# Reviewing a minibinder against a dehydratase

This site on the dehydratase asks a binder to cover aromatic and aliphatic side chains on several helices while also meeting the polar and charged groups of neighboring loops and strands. Burying the former is usually worthwhile, but burying the latter without a partner carries a cost. All structures and binding outcomes here were computed, and none was checked by experiment.

Target sequence: MMWYEDIEPGRVSELGSYTFTADDIVGFASQFDPQPFHLSDEAARNSLFGRLAASGWQTASVFMKLNVERIERNKAAYIARGETPPALGPSPGFDNMRWPRPVLAGDTVTYRSTTLSKRLSATRAGWGLFQELNEGFNQNGDKVFEFTANVFAPVRLAGAA

Starting minibinder, 89 residues: GEGKEKEVLNFLIEELKAVLELTKDMPEEDRAFTQGIASTPLYKIIYDNKKKSKSKEYKKELFQVMMEIKQSLPQNEWFPYFLWKLYKS

In silico complex, binder last:
Amino acid sequence: MMWYEDIEPGRVSELGSYTFTADDIVGFASQFDPQPFHLSDEAARNSLFGRLAASGWQTASVFMKLNVERIERNKAAYIARGETPPALGPSPGFDNMRWPRPVLAGDTVTYRSTTLSKRLSATRAGWGLFQELNEGFNQNGDKVFEFTANVFAPVRLAGAA
Amino acid sequence: GEGKEKEVLNFLIEELKAVLELTKDMPEEDRAFTQGIASTPLYKIIYDNKKKSKSKEYKKELFQVMMEIKQSLPQNEWFPYFLWKLYKS
Repeated sequence: MMWYEDIEPGRVSELGSYTFTADDIVGFASQFDPQPFHLSDEAARNSLFGRLAASGWQTASVFMKLNVERIERNKAAYIARGETPPALGPSPGFDNMRWPRPVLAGDTVTYRSTTLSKRLSATRAGWGLFQELNEGFNQNGDKVFEFTANVFAPVRLAGAA
Repeated sequence: GEGKEKEVLNFLIEELKAVLELTKDMPEEDRAFTQGIASTPLYKIIYDNKKKSKSKEYKKELFQVMMEIKQSLPQNEWFPYFLWKLYKS
């Protein structure tokens, strides 16, 4: 959560890392994505992945856990400066989430967000939109996750001429 | 109880249908804003109701409702967030 004026196109935010253990991969997939190649290494060897692979939804869920932690840190930073934090703006969604390479058992994925652009809303006075590229990379530097989000942010100086 | 949990799930589905109908003719940016405001609380309500029941069957039912919501709205990042929360619960 950030006021529109504080959003800086070109800024890269490091979100953190997560190690996808075999047990964690199987535990998630058994509940939410029970494909054979997410449940056992034997089944995965007969698949396009070749090894036990995490569900794409698990990769995305870890991104969002880390992203919410960033949202909370940004709120805390405003409060620590004696400033009012903005309301969390809605997300109109995305349609371009992809997993260029699999996340395999034992991989550590590091996530980052890059602010691409911002603009004032044409129809919502007191609001802007910003676009973020969200990415995950394994320990070898291979991209394993990406999507672009569009998010509304309130204008701090709404009504300032 | 399980009867209350089923009533909550049905209520959430009907709320989603109402939001989709009310917003269908809005200009794209206004529609996106209004649907975004509505969709995040739905996932949170679903997750908060999971805290009232620890059964594996209820967790499976919540996941199915989350999938229906996901299929009925433009994709947003709150689906995977509450999936994480559900996994860790």

Each mutant was made from, and compared with, the best design up to that point, called the reference. Mutations always refer to the binder.

## The binder's contacts across the site

The first mutant was E29P+P74L+W84Y. Glu29 had formed a salt bridge with target Arg119 and a hydrogen bond to Ser121, Pro74 had grazed target Pro92, and Trp84 had lain against target Tyr18, Ser61, Val62 and Lys65. Predicted binding was far weaker, and the binder could not be placed reliably. Proline may have disturbed helix 2 while removing its salt bridge, though the three mutations cannot be separated.

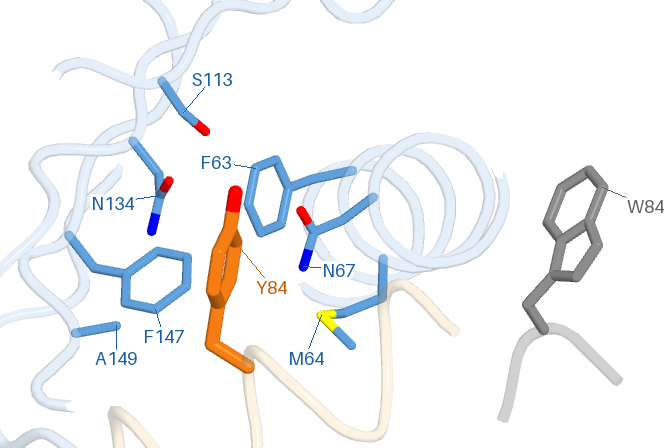
W84Y overlaid on the earlier pose near target Phe63, Met64 and Phe147, with the old side chain gray, the new one orange and target residues blue. Dashes in these pictures mark polar contacts in a single prediction; some don't hold up in repeat predictions, and the text doesn't count them.

K59L replaced a helix 3 lysine that hydrogen-bonded to target Gln31. Computed binding went down. Leucine made no lasting contact with the target, so a polar interaction was apparently given up for nothing.

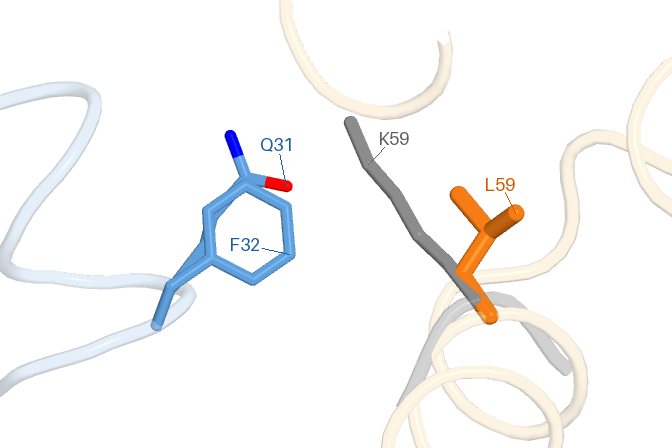
K59L beside target Gln31 and Phe32.

In F33L+K70R+L83R, Phe33 had sat among target Pro90, Arg124, Trp127 and Phe152, Lys70 against target Trp57, and Leu83 among target Phe28, Phe32 and Trp57. This mutant was predicted to bind much worse, with no dependable binding mode. A charge among aromatic rings at position 83 was a plausible cause, as was the smaller side chain at 33.

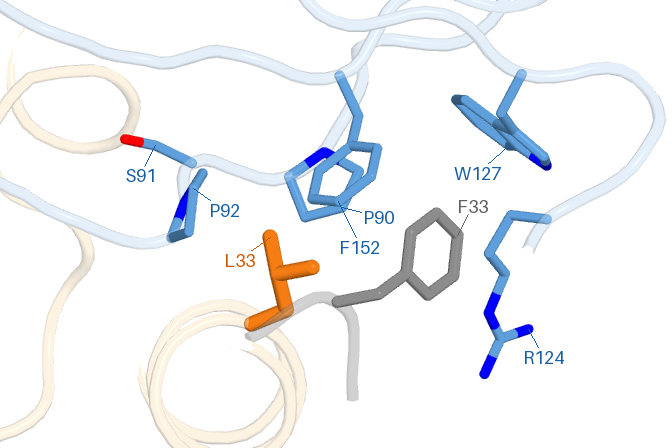
F33L overlaid on the earlier pose, with target Pro90, Arg124, Trp127 and Phe152.

F63Y+E77Y+P80K altered Phe63, which touched target Phe32; Glu77, which touched target Met64 and hydrogen-bonded to Ser91; and Pro80, which faced target Trp57, Ala60, Ser61 and Met64. The combination was computed to be highly unfavorable, and its position on the target was uncertain. Lysine may have been poorly suited to the largely nonpolar surroundings of position 80, and the glutamate's hydrogen bond may also have mattered.

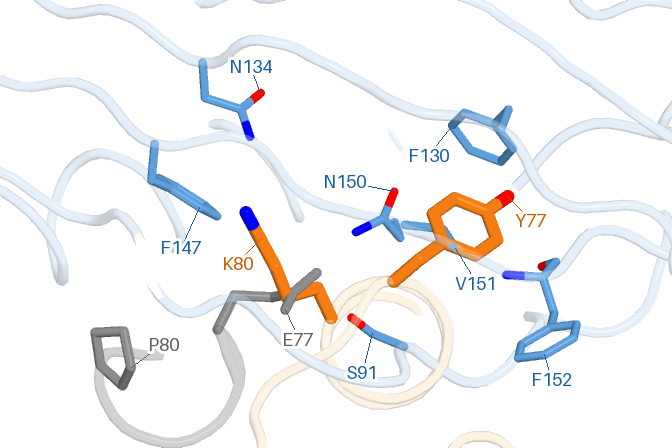
E77Y and P80K overlaid on the earlier pose, with target Ser91, Phe147 and Phe152.

## The target helix bearing Asp24, Gln31 and Phe32

F63L exchanged the ring that met target Phe32 for an aliphatic side chain. Predicted binding was essentially unchanged, and the reference was retained. Leucine still reached Phe32, suggesting that this contact did not require an aromatic partner.

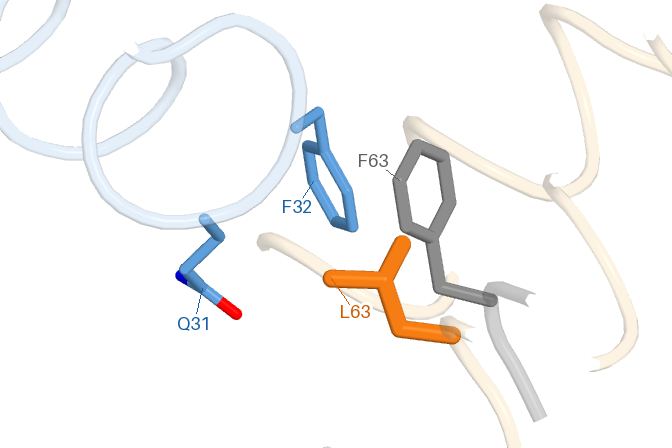
F63L with target Gln31 and Phe32.

K50Y changed a helix 2 lysine that had no persistent target contact. Computed binding went up, and this mutant became the reference. Tyr50 hydrogen-bonded to target Gln31, while binder Asn76 came against target Ser91. The rigid ring probably let an idle position join the edge of the interface, although the hydrogen bond was not necessarily the source of the gain.

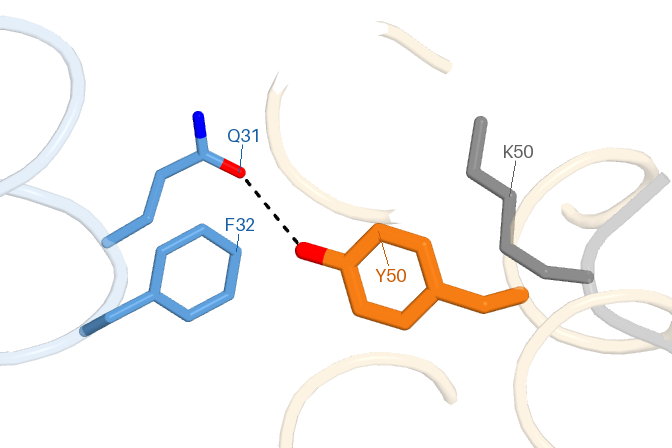
K50Y with target Gln31 and Phe32.

Y87V shortened a helix 4 residue that hydrogen-bonded to target Asp24 and covered Gly27 and Phe28. It was predicted to destabilize the complex. Valine touched target Phe28 and Phe32 but no longer Asp24 or Gly27. Tyrosine's reach and polar tip likely suited this boundary between acidic and aromatic surface.

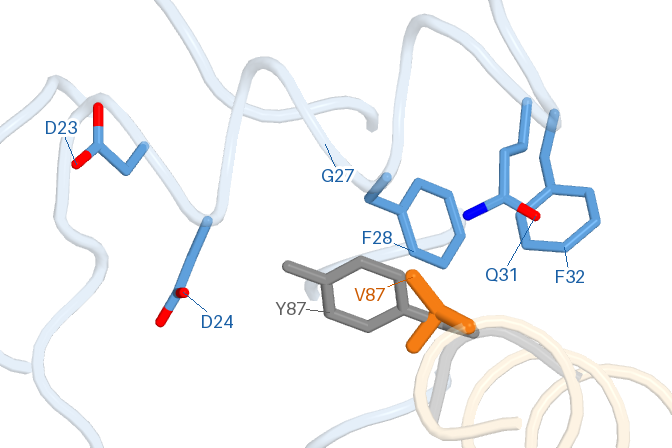
Y87V with target Asp24, Gly27, Phe28 and Phe32.

## The aromatic cluster around target Trp57

L83W enlarged the leucine nestled among target Phe28, Phe32 and Trp57. Predicted binding fell sharply. Tryptophan kept Phe28 and Trp57 but lost Phe32, and elsewhere the contacts of binder Glu29 with target Phe152 and binder Tyr50 with target Gln31 disappeared. The bulky indole may have shifted the binder's seating.

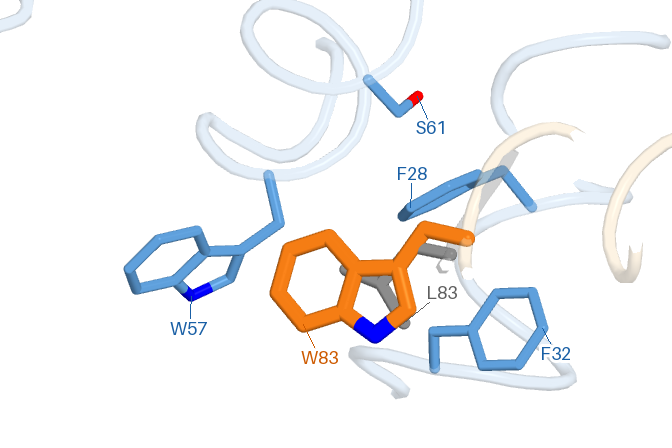
L83W among target Phe28, Phe32 and Trp57.

L83F put a smaller ring in place of the same leucine, against the same aromatic cluster. It too was predicted to bind far worse. Phenylalanine retained all of leucine's partners, and binder Lys88 gained polar contacts with target Tyr18 and Asp24, so local contacts did not explain the result. The same Glu29 and Tyr50 contacts were lost as with tryptophan, hinting that either ring fitted only by displacing the binder.

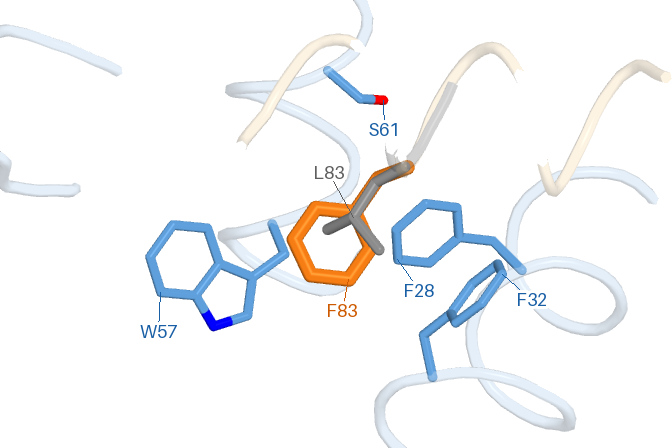
L83F among target Phe28, Phe32 and Trp57.

F63K+L86V+Y87H changed Phe63 and Leu86, both against target Phe32, and Tyr87, the partner of target Asp24. Computed binding went down steeply. His87 preserved tyrosine's contacts and Val86 still met Phe32, but Lys63 only skimmed target Gln31 and Phe32. Poorer nonpolar cover of Phe32 was a possible reason, and new polar contacts from binder Lys88 did not make up the loss.

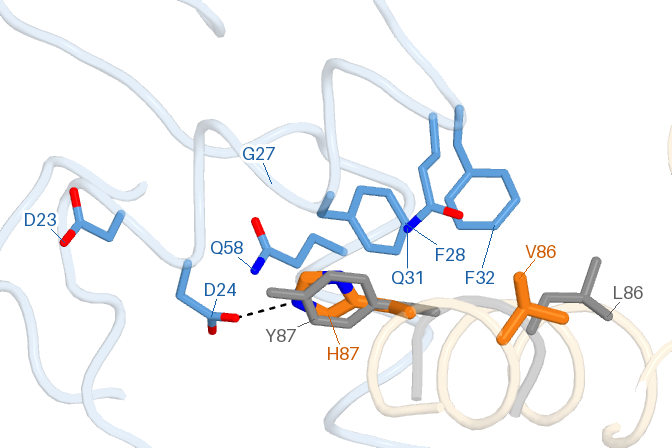
Y87H and L86V with target Asp24, Gly27, Phe28 and Phe32.

## The surface around target Met64 and Phe94

In A32D+Y81Q+L86V, Ala32 had rested on target Pro92, Tyr81 on target Met64 and Val68, and Leu86 on target Phe32. The set was predicted to destabilize the complex substantially. Asp32 left Pro92 and just brushed target Phe152, whereas Gln81 and Val86 kept their neighbors. Binder Tyr50 also lost its hydrogen bond. Polar groups on nonpolar surface may have been costly, but no single mutation could be blamed.

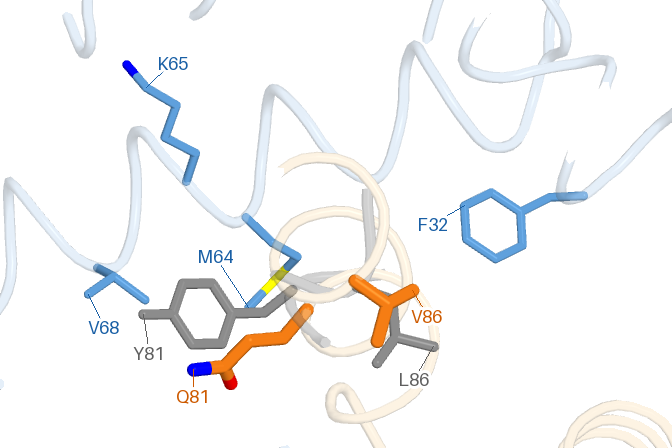
Y81Q and L86V with target Phe32, Met64, Lys65 and Val68.

P80F replaced the helix 4 proline that, in this reference, touched target Ala60, Ser61 and Met64. Predicted binding was much stronger, and the mutation was carried forward. Phe80 extended to target Trp57, Phe94 and Met97, kept Ala60 and Met64, and made a backbone hydrogen bond to Ser61. Binder Met67 replaced Lys70 against Trp57. The ring probably filled a hydrophobic pocket that proline had only capped; removing proline also restored a backbone NH to the helix.

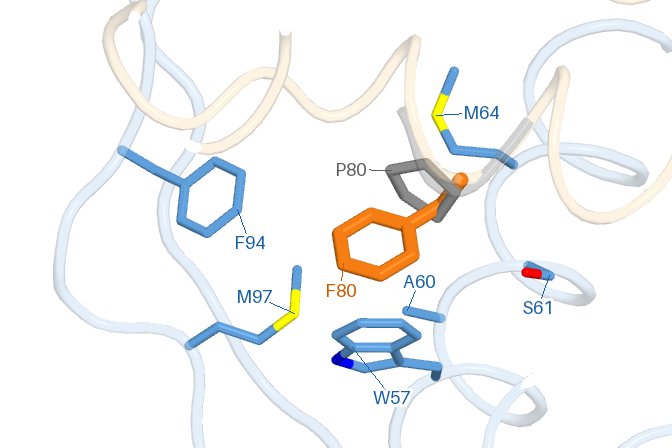
P80F with target Trp57, Ala60, Ser61, Met64, Phe94 and Met97.

M67L+F79V+F80Q altered Met67 and Phe79, both on target Trp57, along with the pocket-filling Phe80. Computed binding dropped heavily, and no trustworthy arrangement of the complex emerged. A polar amide in the pocket and less cover for Trp57 were both likely liabilities.

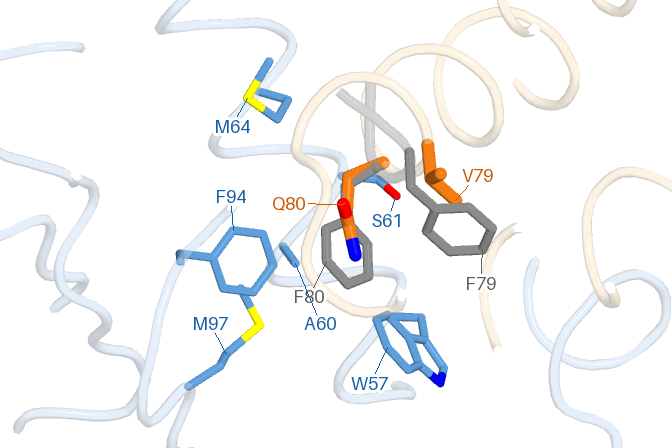
F80Q and F79V with target Trp57, Met64, Phe94 and Met97.

## The target's Pro92 loop and the Phe32 edge

P41A+P74V+L86M changed Pro41, a helix 2 residue without stable target contacts; Pro74, a loop residue that glanced off target Pro92; and Leu86, on target Phe32. The mutant was predicted to bind better and became the reference. Val74 settled against Pro92, Met86 stayed on Phe32, and Ala41 remained out of contact. Binder Tyr50 also reached target Phe32, and binder Glu77 target Phe94. Closer loop packing or a more regular helix 2 could have accounted for the gain.

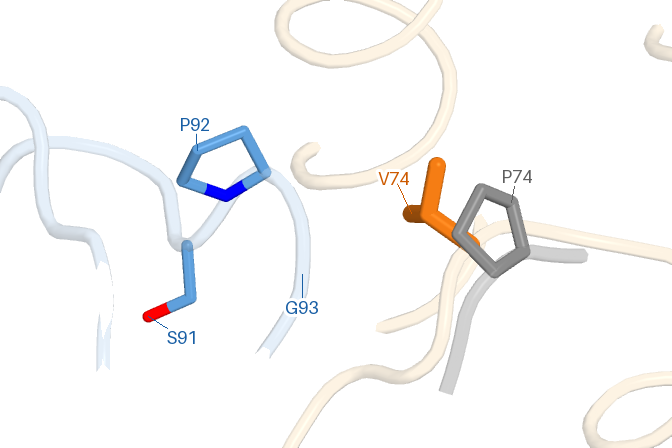
P74V beside target Ser91, Pro92 and Gly93.

M86L restored leucine where methionine had touched target Phe32. Computed binding stayed about level, so the reference kept Met86. Leucine met the same ring, and several contacts elsewhere came and went. The preceding gain therefore probably arose from P41A, P74V or both.

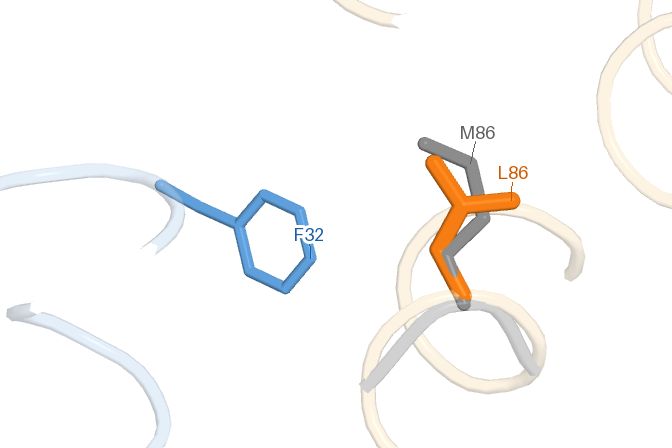
M86L against target Phe32.

L83W+W84E+M86V changed Leu83 in the target's aromatic cluster, Trp84 along target Tyr18, Ser61, Val62 and Lys65, and Met86 on target Phe32. It was computed to be strongly unfavorable. Trp83 and Val86 touched only Phe32, and Glu84 only Ser61, forming no salt bridge with Lys65. L83W had already been costly alone, and removing the broad indole at 84 plausibly added to the loss.

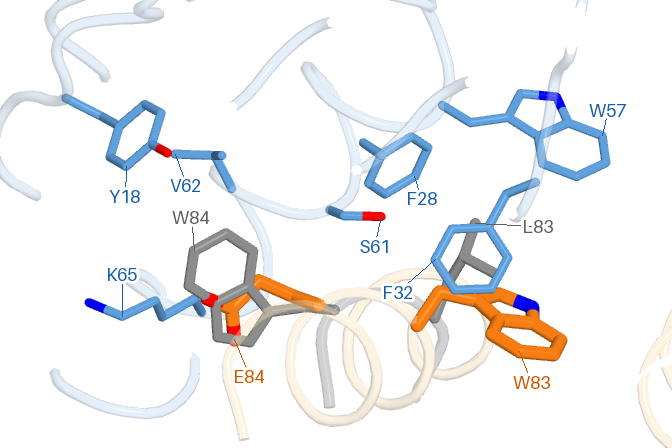
L83W and W84E with target Tyr18, Phe28, Phe32, Trp57, Ser61 and Lys65.

Y50F removed the hydroxyl from a tyrosine that hydrogen-bonded to target Gln31 and leaned on Phe32. Predicted binding hardly moved, and the reference kept Tyr50. Phenylalanine held the Phe32 contact without the hydrogen bond, suggesting that the ring was sufficient in this background.

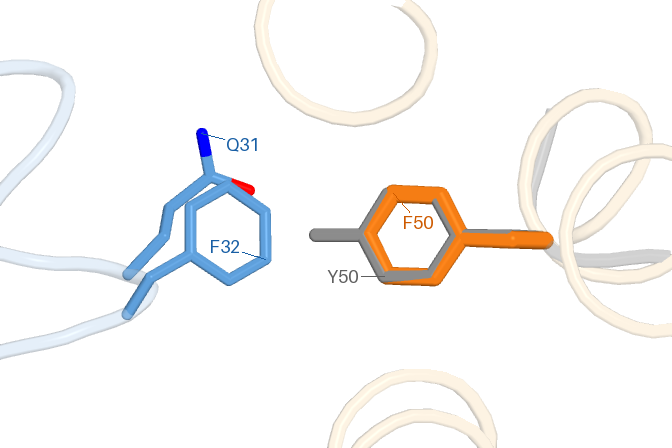
Y50F with target Gln31 and Phe32.

F63V+V74Q+N76M changed Phe63, by then touching target Phe32 and Trp57; Val74, on target Pro92; and Asn76, which lightly touched target Ser91 and Phe94. Predicted binding was weaker. Val63 lost Trp57, and Gln74 traded Pro92 for a backbone hydrogen bond with target Gly93, which Met76 also touched. Binder Gln75 lost its backbone hydrogen bond with target Phe94. Either the rearranged loop or the smaller residue at 63 may have been responsible.

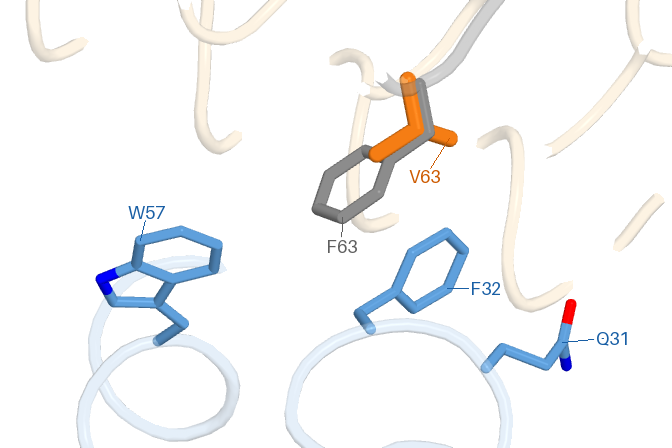
F63V with target Gln31, Phe32 and Trp57.

## What the target asks of a binder

The best design carried P41A+K50Y+P74V+P80F+L86M. It had a confidently modelled interface and was predicted to bind far better than the starting design.

Final sequence: GEGKEKEVLNFLIEELKAVLELTKDMPEEDRAFTQGIASTALYKIIYDNYKKSKSKEYKKELFQVMMEIKQSLVQNEWFFYFLWKMYKS

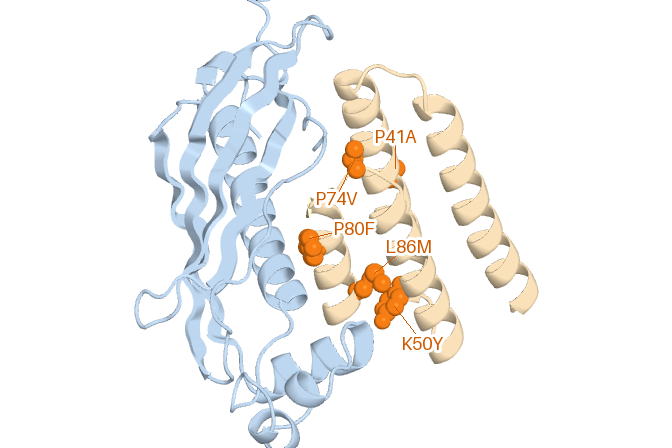
The final complex, with the target pale blue, the binder pale orange and side chains that differ from the start as orange spheres.

The predictions favored a hydrophobic helix 4 with side chains sized to each site. Binder position 80 benefited most from phenylalanine, reaching target Trp57, Phe94 and Met97. Position 83 preferred leucine to either larger aromatic tested, despite its aromatic neighbors. Position 87 favored tyrosine over valine, spanning target Phe28 and Asp24. Around target Phe32 there was more latitude: tyrosine or phenylalanine at 50, leucine or methionine at 86, and phenylalanine or, in the starting background, leucine at 63. Lys59 was preferred to leucine, although its bond to target Gln31 was absent from the final model.

Other supports were never tested alone. Binder Trp78, Tyr81 and Trp84 covered the target helix bearing Met64 and Lys65, and Phe79 met target Trp57. Phe33 lay against target Trp127 and Phe152, Glu29 and Asp30 paired with target Arg119 and Arg124, and Val74 and Gln75 held the target's loop at Pro92 and Phe94.

The predictions argued against extra bulk at 83, shortening 87 and, with less certainty because the mutations came in groups, charged or polar side chains at 80, 83 and 84. They favored filling the hydrophobic pocket by target Phe94 while leaving the rest of the binder seated.